Researcher: How does a nanobody grip a surface where acidic and basic side chains mingle with exposed aromatic and aliphatic ones? That is the problem on this bacterial DUF433 domain-containing protein.

The target sequence is: MTDREGKRRIVSDPEIRFGKPSVRGTRIAVEDILRMASQGQSIADVLAQYPNLSKEDVLAAHEFAADHIRDAFSSRPEAAE

The starting nanobody is: ELQLVESGGGLVQAGGSLTVSCAASGDISSFWILGWSRQAPGKERELVAEITSDGRTSYADTVKGRFTISRDNAKNTLYLQMNSLKPEDTAMYYCAAIPPPRSPEPDHWGQGTQVTVSG

The predicted pose of the binder on its target:
């Protein structure tokens, strides 16, 4: 998902969150947003906790995960915990 | 202005343990991510560990299983427990406090504490 200027909203920078896919201009990772969702938090709940994060950023994180879920599941070893 | 002061560095033998601390002059409970980075001579600074406001931790592969990040919000202090130290862990260790996403506040960084592992 891109912004109104055509820039990708989800980026990876090795100096940010260990290179995890994250929202451009922030240190919030896609995995952070997904974990909040798995805990029952709505988009509104997320935005209340991170007021500078946009709704579009949260939707972009979900879209990124949906686009990559097969690769993430298949290529990751089973977590030790 | 938030100030971060690292302490607890020193000389330690390979295989030993050391805890470095980061004391904050203000309330760290409002910061989204607290973390440690390090810079060895002649190398670029690298992320070592981070802990989010809800307690989730991440570590560099080179330190997983040996280092533990923790925080004490009541004391405004961040810790890094380092076990099974190797000479490769020798570096200046810096703590950081990261404001909420898209906050206009800058990241806050300490001045560092030297850890030297001999052997």
């Amino acid at each position: 998902m891109t912004d109104r200027e055509g820039k990708r909203r989800i980026v990876s920078d090795p100096e940010i969150r260990f290179g995890k896919p994250s929202v451009r201009g922030t240190r919030i990772a896609v995995e952070d947003i997904l974990r909040m969702a798995s805990q029952g938090q709505s988009i509104a709940d997320v935005l209340a906790q991170y007021p500078n994060l946009s709704k579009e950023d949260v939707l972009a994180a979900h879209e990124f995960a949906a686009d990559h879920i097969r690769d993430a599941f298949s290529s990751r070893p089973e977590a030790a915990e | 202005e938030l100030q971060l002061v690292e302490s607890g560095g020193g000389l330690v033998q390979a295989g030993g343990s050391l805890t470095v601390s980061c004391a904050a002059s203000g309330d760290i409970s409002s910061f989204w991510i607290l973390g440690w980075s390090r810079q060895a001579p002649g190398k670029e600074r690298e992320l070592v560990a981070e802990i989010t406001s809800d307690g989730r931790t991440s570590y560099a592969d080179t330190v997983k299983g040996r280092f533990t990040i923790s925080r004490d919000n009541a004391k405004n202090t961040l810790y890094l427990q380092m076990n099974s130290l190797k000479p490769e862990d020798t570096a200046m260790y810096y703590c950081a406090a990261i404001p909420p996403p898209r906050s206009p506040e800058p990241d806050h960084w300490g001045q560092g504490t030297q850890v030297t592992v001999s052997g």

Modeller: It has to pair charges while covering nonpolar patches. All structures and outcomes here are computed, and none is measured. Numbering is sequential along each chain, with no antibody scheme.

Researcher: What does S103T, in the binder's CDR3 loop, do?

Modeller: It comes out behind in the prediction. S103 only grazes target N52, yet with threonine the binder cannot be placed reliably. So faint a contact doesn't explain the loss.

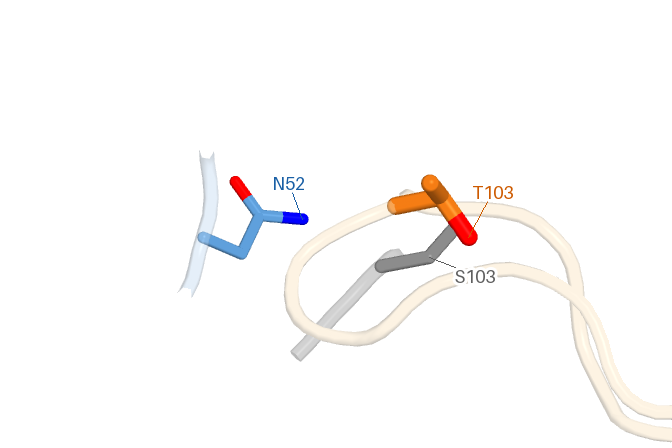
S103T overlaid on the parent's pose, with the old side chain gray, the new one orange and target N52 blue. In every panel, a dashed line is a polar contact in that particular model; the text goes by what most predictions agree on, which may be fewer bonds.

Researcher: And D107Q, in the same loop?

Modeller: Computed binding goes down. D107 forms a salt bridge with target R27, and the glutamine design has no dependable pose. A neutral amide probably cannot replace that charge pairing.

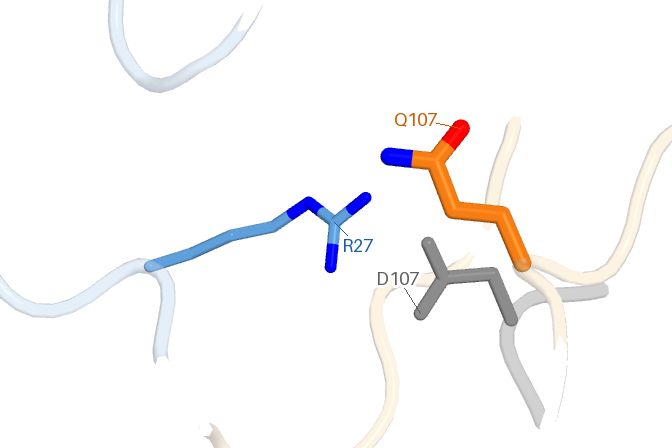
D107Q overlaid on the parent's pose, beside target R27.

Researcher: What about reversing the charge with D107K?

Modeller: That is also inferior by the score, with an uncertain pose. Lysine would face target R27 with a like charge, so both results suggest an acid belongs here.

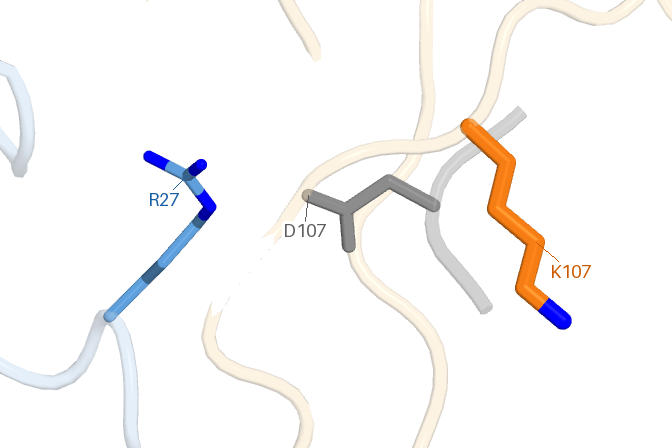
D107K beside target R27.

Researcher: How do S53M and R56Q fare together in CDR2?

Modeller: They are predicted to diminish binding. In the parent, S53 has no steady contact, while R56 bridges to target D32 and lies against target R35. Losing that bridge may hurt, but the new pose is unresolved and the substitutions can't be separated.

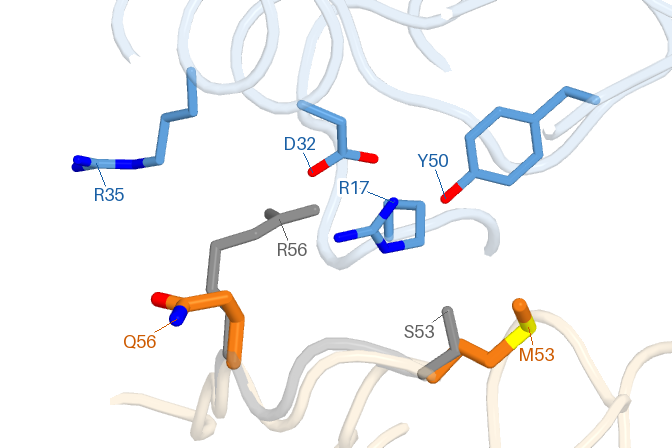
S53M and R56Q overlaid on the parent's pose, with target R17, D32, R35 and Y50.

Researcher: Take E50Q in CDR2 with R102Y in CDR3.

Modeller: The modelled interaction gets weaker, and no clear pose emerges. The pair removes the charges that link E50 to target R17 and R102 to target D57. Either substitution could be responsible.

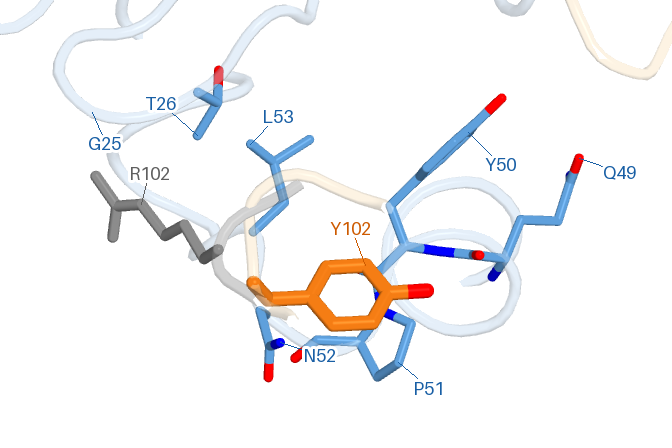
R102Y overlaid on the parent's pose, with target residues including T26, Y50 and N52.

Researcher: What happens with S58R in CDR2?

Modeller: It falls behind the parent in the prediction. Serine sits against target F18 and hydrogen-bonds to target K20. Arginine's placement is uncertain, but it plausibly crowds this spot and repels the lysine.

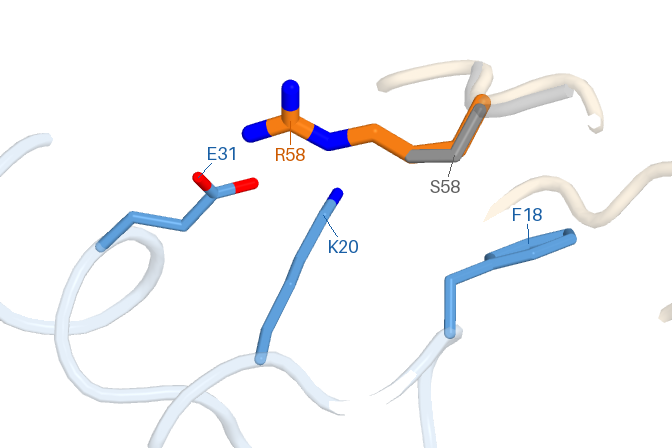
S58R overlaid on the parent's pose, with target F18, K20 and E31.

Researcher: And R102E alone?

Modeller: Computed binding is about level, so the parent stays. Arginine touches target T26 and N52 and bridges to target D57, whereas glutamate merely brushes N52. Elsewhere, binder E50 gains a salt bridge to target K20, and binder W32 leaves target R27. The arginine's contacts seem dispensable, or their loss is offset.

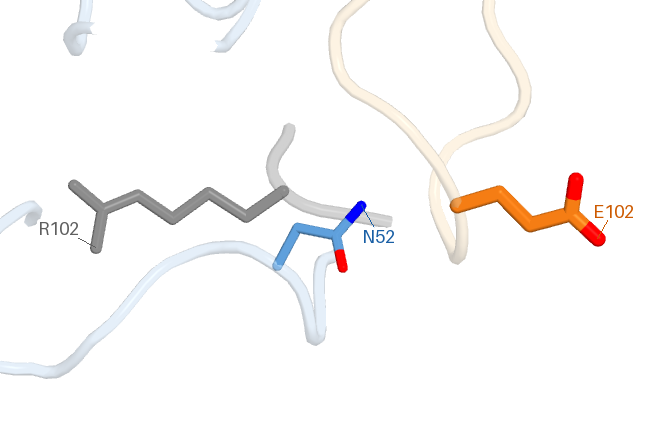
R102E near target N52, with the parent overlaid on the new pose.

Researcher: What does an aromatic ring do in R56Y?

Modeller: The design is inferior by the score and lacks a trustworthy pose. Tyrosine removes a like charge near target R17, but also the bridge to target D32, which apparently matters more.

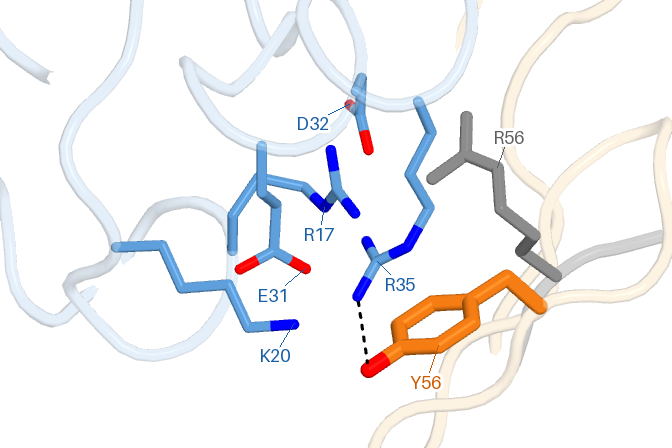
R56Y among target R17, K20, E31, D32 and R35.

Researcher: And an aromatic ring nearby, with S53W?

Modeller: It comes out ahead in the prediction. Where serine makes no lasting contact, tryptophan rests against target D32 and M36, probably because its broad ring can reach that helix. This design becomes the parent.

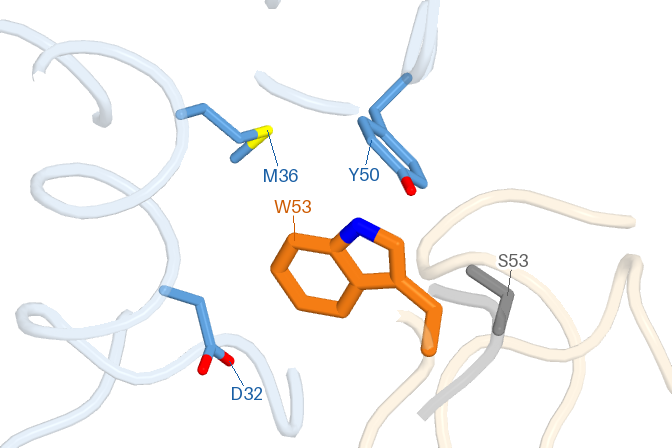
S53W with target D32, M36 and Y50.

Researcher: On that parent, what does I33T in CDR1 do?

Modeller: Computed binding drops. Threonine still touches target R17, as isoleucine does, but binder W32 loses contact with target I28. The smaller, more polar side chain may support the local packing less well.

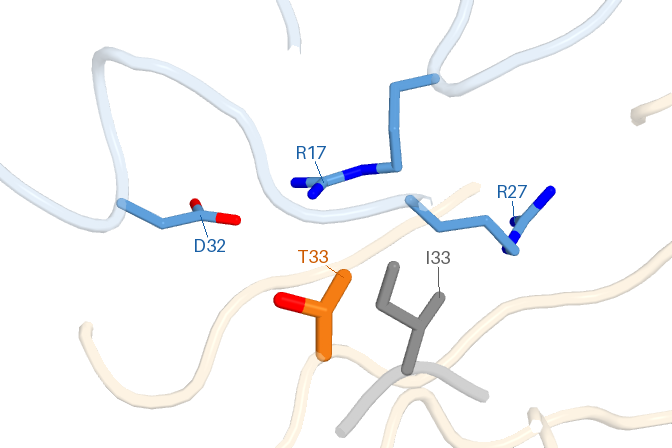
I33T with target R17, R27 and D32.

Researcher: What about I33A together with I98A in CDR3?

Modeller: The modelled interaction gets far weaker, with no reliable pose. I33 lies against target R17, while I98 only skims target R27 in this parent. The alanines presumably strip away useful nonpolar surface, though their shares are unknown.

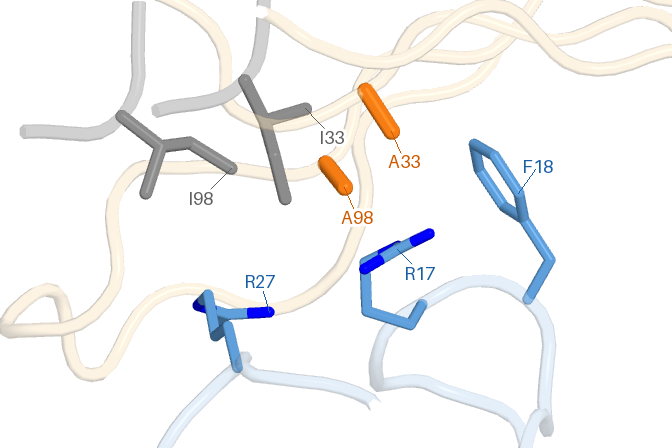
I33A and I98A with target R17, F18 and R27.

Researcher: How does R56S compare?

Modeller: It comes out far behind in the prediction. In this parent, R56 bridges to both E31 and D32 on the target, despite the target's nearby R17 and R35. Serine has neither the charge nor the reach, a likely reason the pose becomes uncertain.

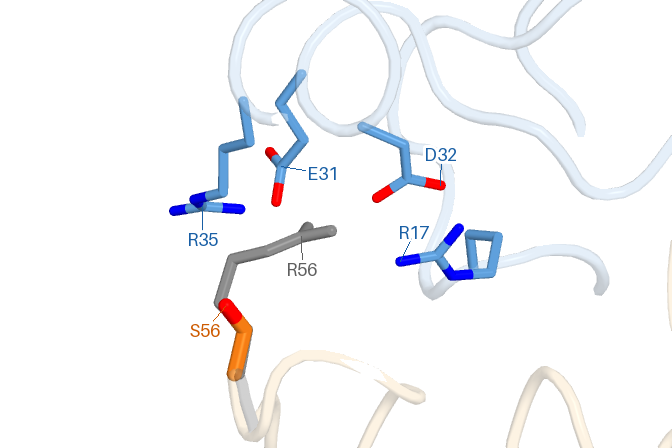
R56S with target R17, E31, D32 and R35.

Researcher: And E50V combined with R56Y?

Modeller: Computed binding goes down sharply, and the binder has no settled placement. Valine cannot keep the salt bridge to target R17, nor tyrosine those to target E31 and D32. R56Y is already unfavorable on the earlier parent, so valine's own effect is unclear.

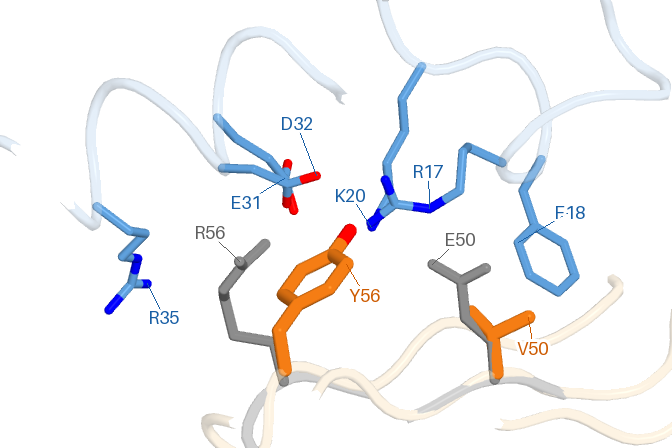
E50V and R56Y overlaid on the parent's pose, with target R17, F18, K20, E31, D32 and R35.

Researcher: What does S58Y give?

Modeller: A design far inferior by the score. Its pose is doubtful, but the ring may simply not fit where serine meets target F18 and K20.

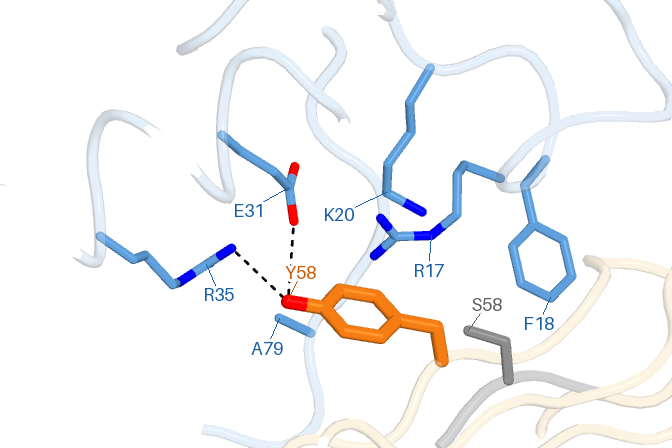
S58Y with target residues including R17, F18, K20 and E31.

Researcher: And the smaller S58N?

Modeller: It is predicted to diminish binding too, though less severely. Asparagine touches target F18 and K20 but loses serine's hydrogen bond to that lysine. Both size and hydrogen-bond geometry seem to count here.

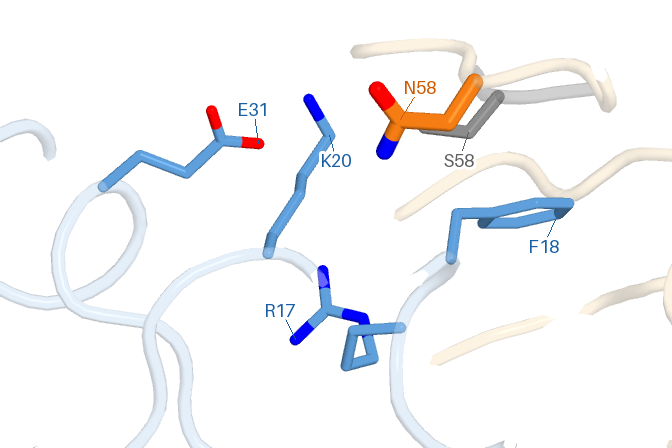
S58N with target R17, F18, K20 and E31.

Researcher: Back in CDR3, what about P101T with R102D?

Modeller: Together they are predicted to boost binding, and both carry forward. Position 101 trades proline's packing on target I28 and Y50 for a backbone-to-backbone hydrogen bond with target Q49. D102 gives up arginine's links to target N52 and D57 and has no steady partner. In CDR1, W32 leaves target I28, while F31 gains target M36, Q41 and Q49. Removing proline's constraint may let the loops resettle, but neither substitution can be credited alone.

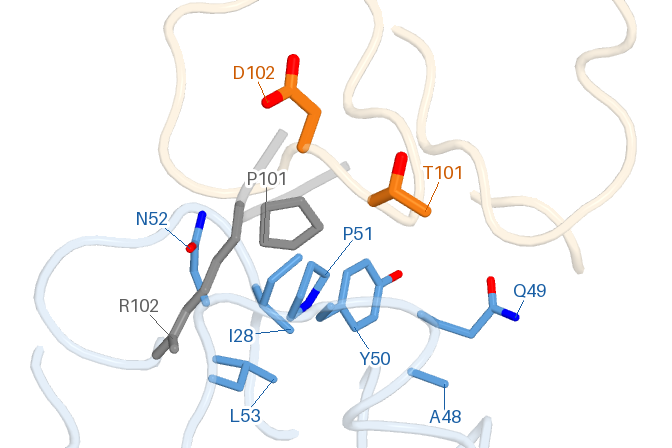
P101T and R102D with target residues including I28, Q49, Y50 and N52.

Researcher: How does I33L fare on this parent?

Modeller: It roughly ties in the prediction, so isoleucine stays. Leucine keeps the contact with target R17. Binder W32 picks up target R27, I28 and Y50, while binder F31 loses target M36, Q41 and Q49, changes that may cancel.

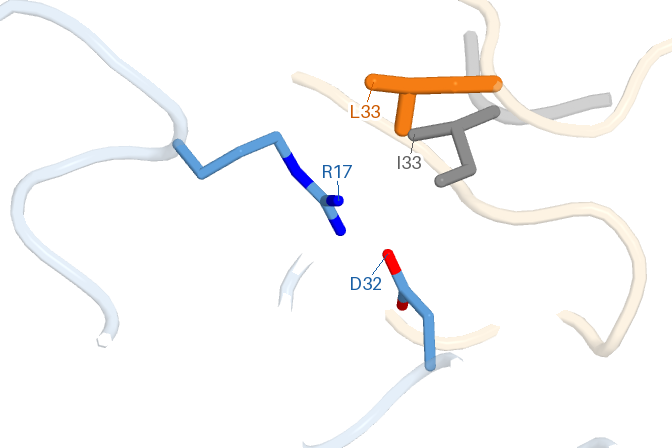
I33L with target R17 and D32.

Researcher: And W32Y, next door in CDR1?

Modeller: The modelled interaction gets stronger, and the substitution is kept. Neither the parent's tryptophan nor the tyrosine contacts the target steadily, so the effect looks indirect. Binder I33 now reaches target D32, binder W53 meets target R35, and binder R56 no longer sits near the like charge of target R17. The smaller ring may let its neighbors seat better.

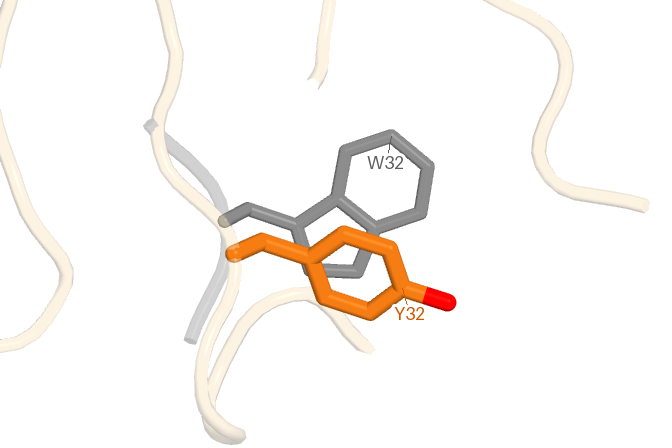
W32Y, with no target residue close enough to be drawn.

Researcher: Which design is best overall?

Modeller: The one carrying W32Y, S53W, P101T and R102D. It comes out far ahead of the start in the prediction, with moderate confidence in its interface.

Its sequence is: ELQLVESGGGLVQAGGSLTVSCAASGDISSFYILGWSRQAPGKERELVAEITWDGRTSYADTVKGRFTISRDNAKNTLYLQMNSLKPEDTAMYYCAAIPPTDSPEPDHWGQGTQVTVSG

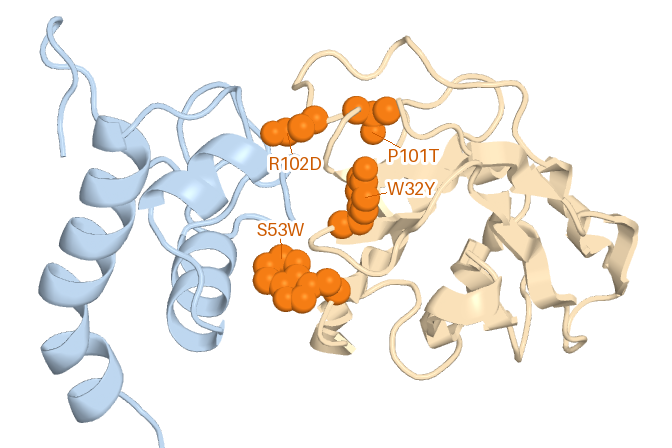
The final complex, with the target pale blue, the binder pale orange and side chains that differ from the start as orange spheres.

Researcher: So what does this target want from a binder?

Modeller: The predictions favor a CDR2 that matches its mixed chemistry: an acid at 50 for target R17 and K20, arginine at 56 for target E31 and D32, and a small serine at 58 against target F18 and K20. A large aromatic at 53 covers target D32, R35 and M36 and hydrogen-bonds to target Q39.

In CDR1, they favor isoleucine or leucine at 33 against target R17, and tyrosine over tryptophan at 32, with F31 lying on target M36, Q41 and Q49. In CDR3, they favor T101 and D102 as a pair, with D102 ending up against target I28, and keeping the acid at 107, although its starting salt bridge is absent from the final interface.

They disfavor bulk at 58, a smaller side chain at 33, threonine at 103 and any tested replacement of R56. Keeping E50 also looks prudent, though it is only ever changed alongside another residue.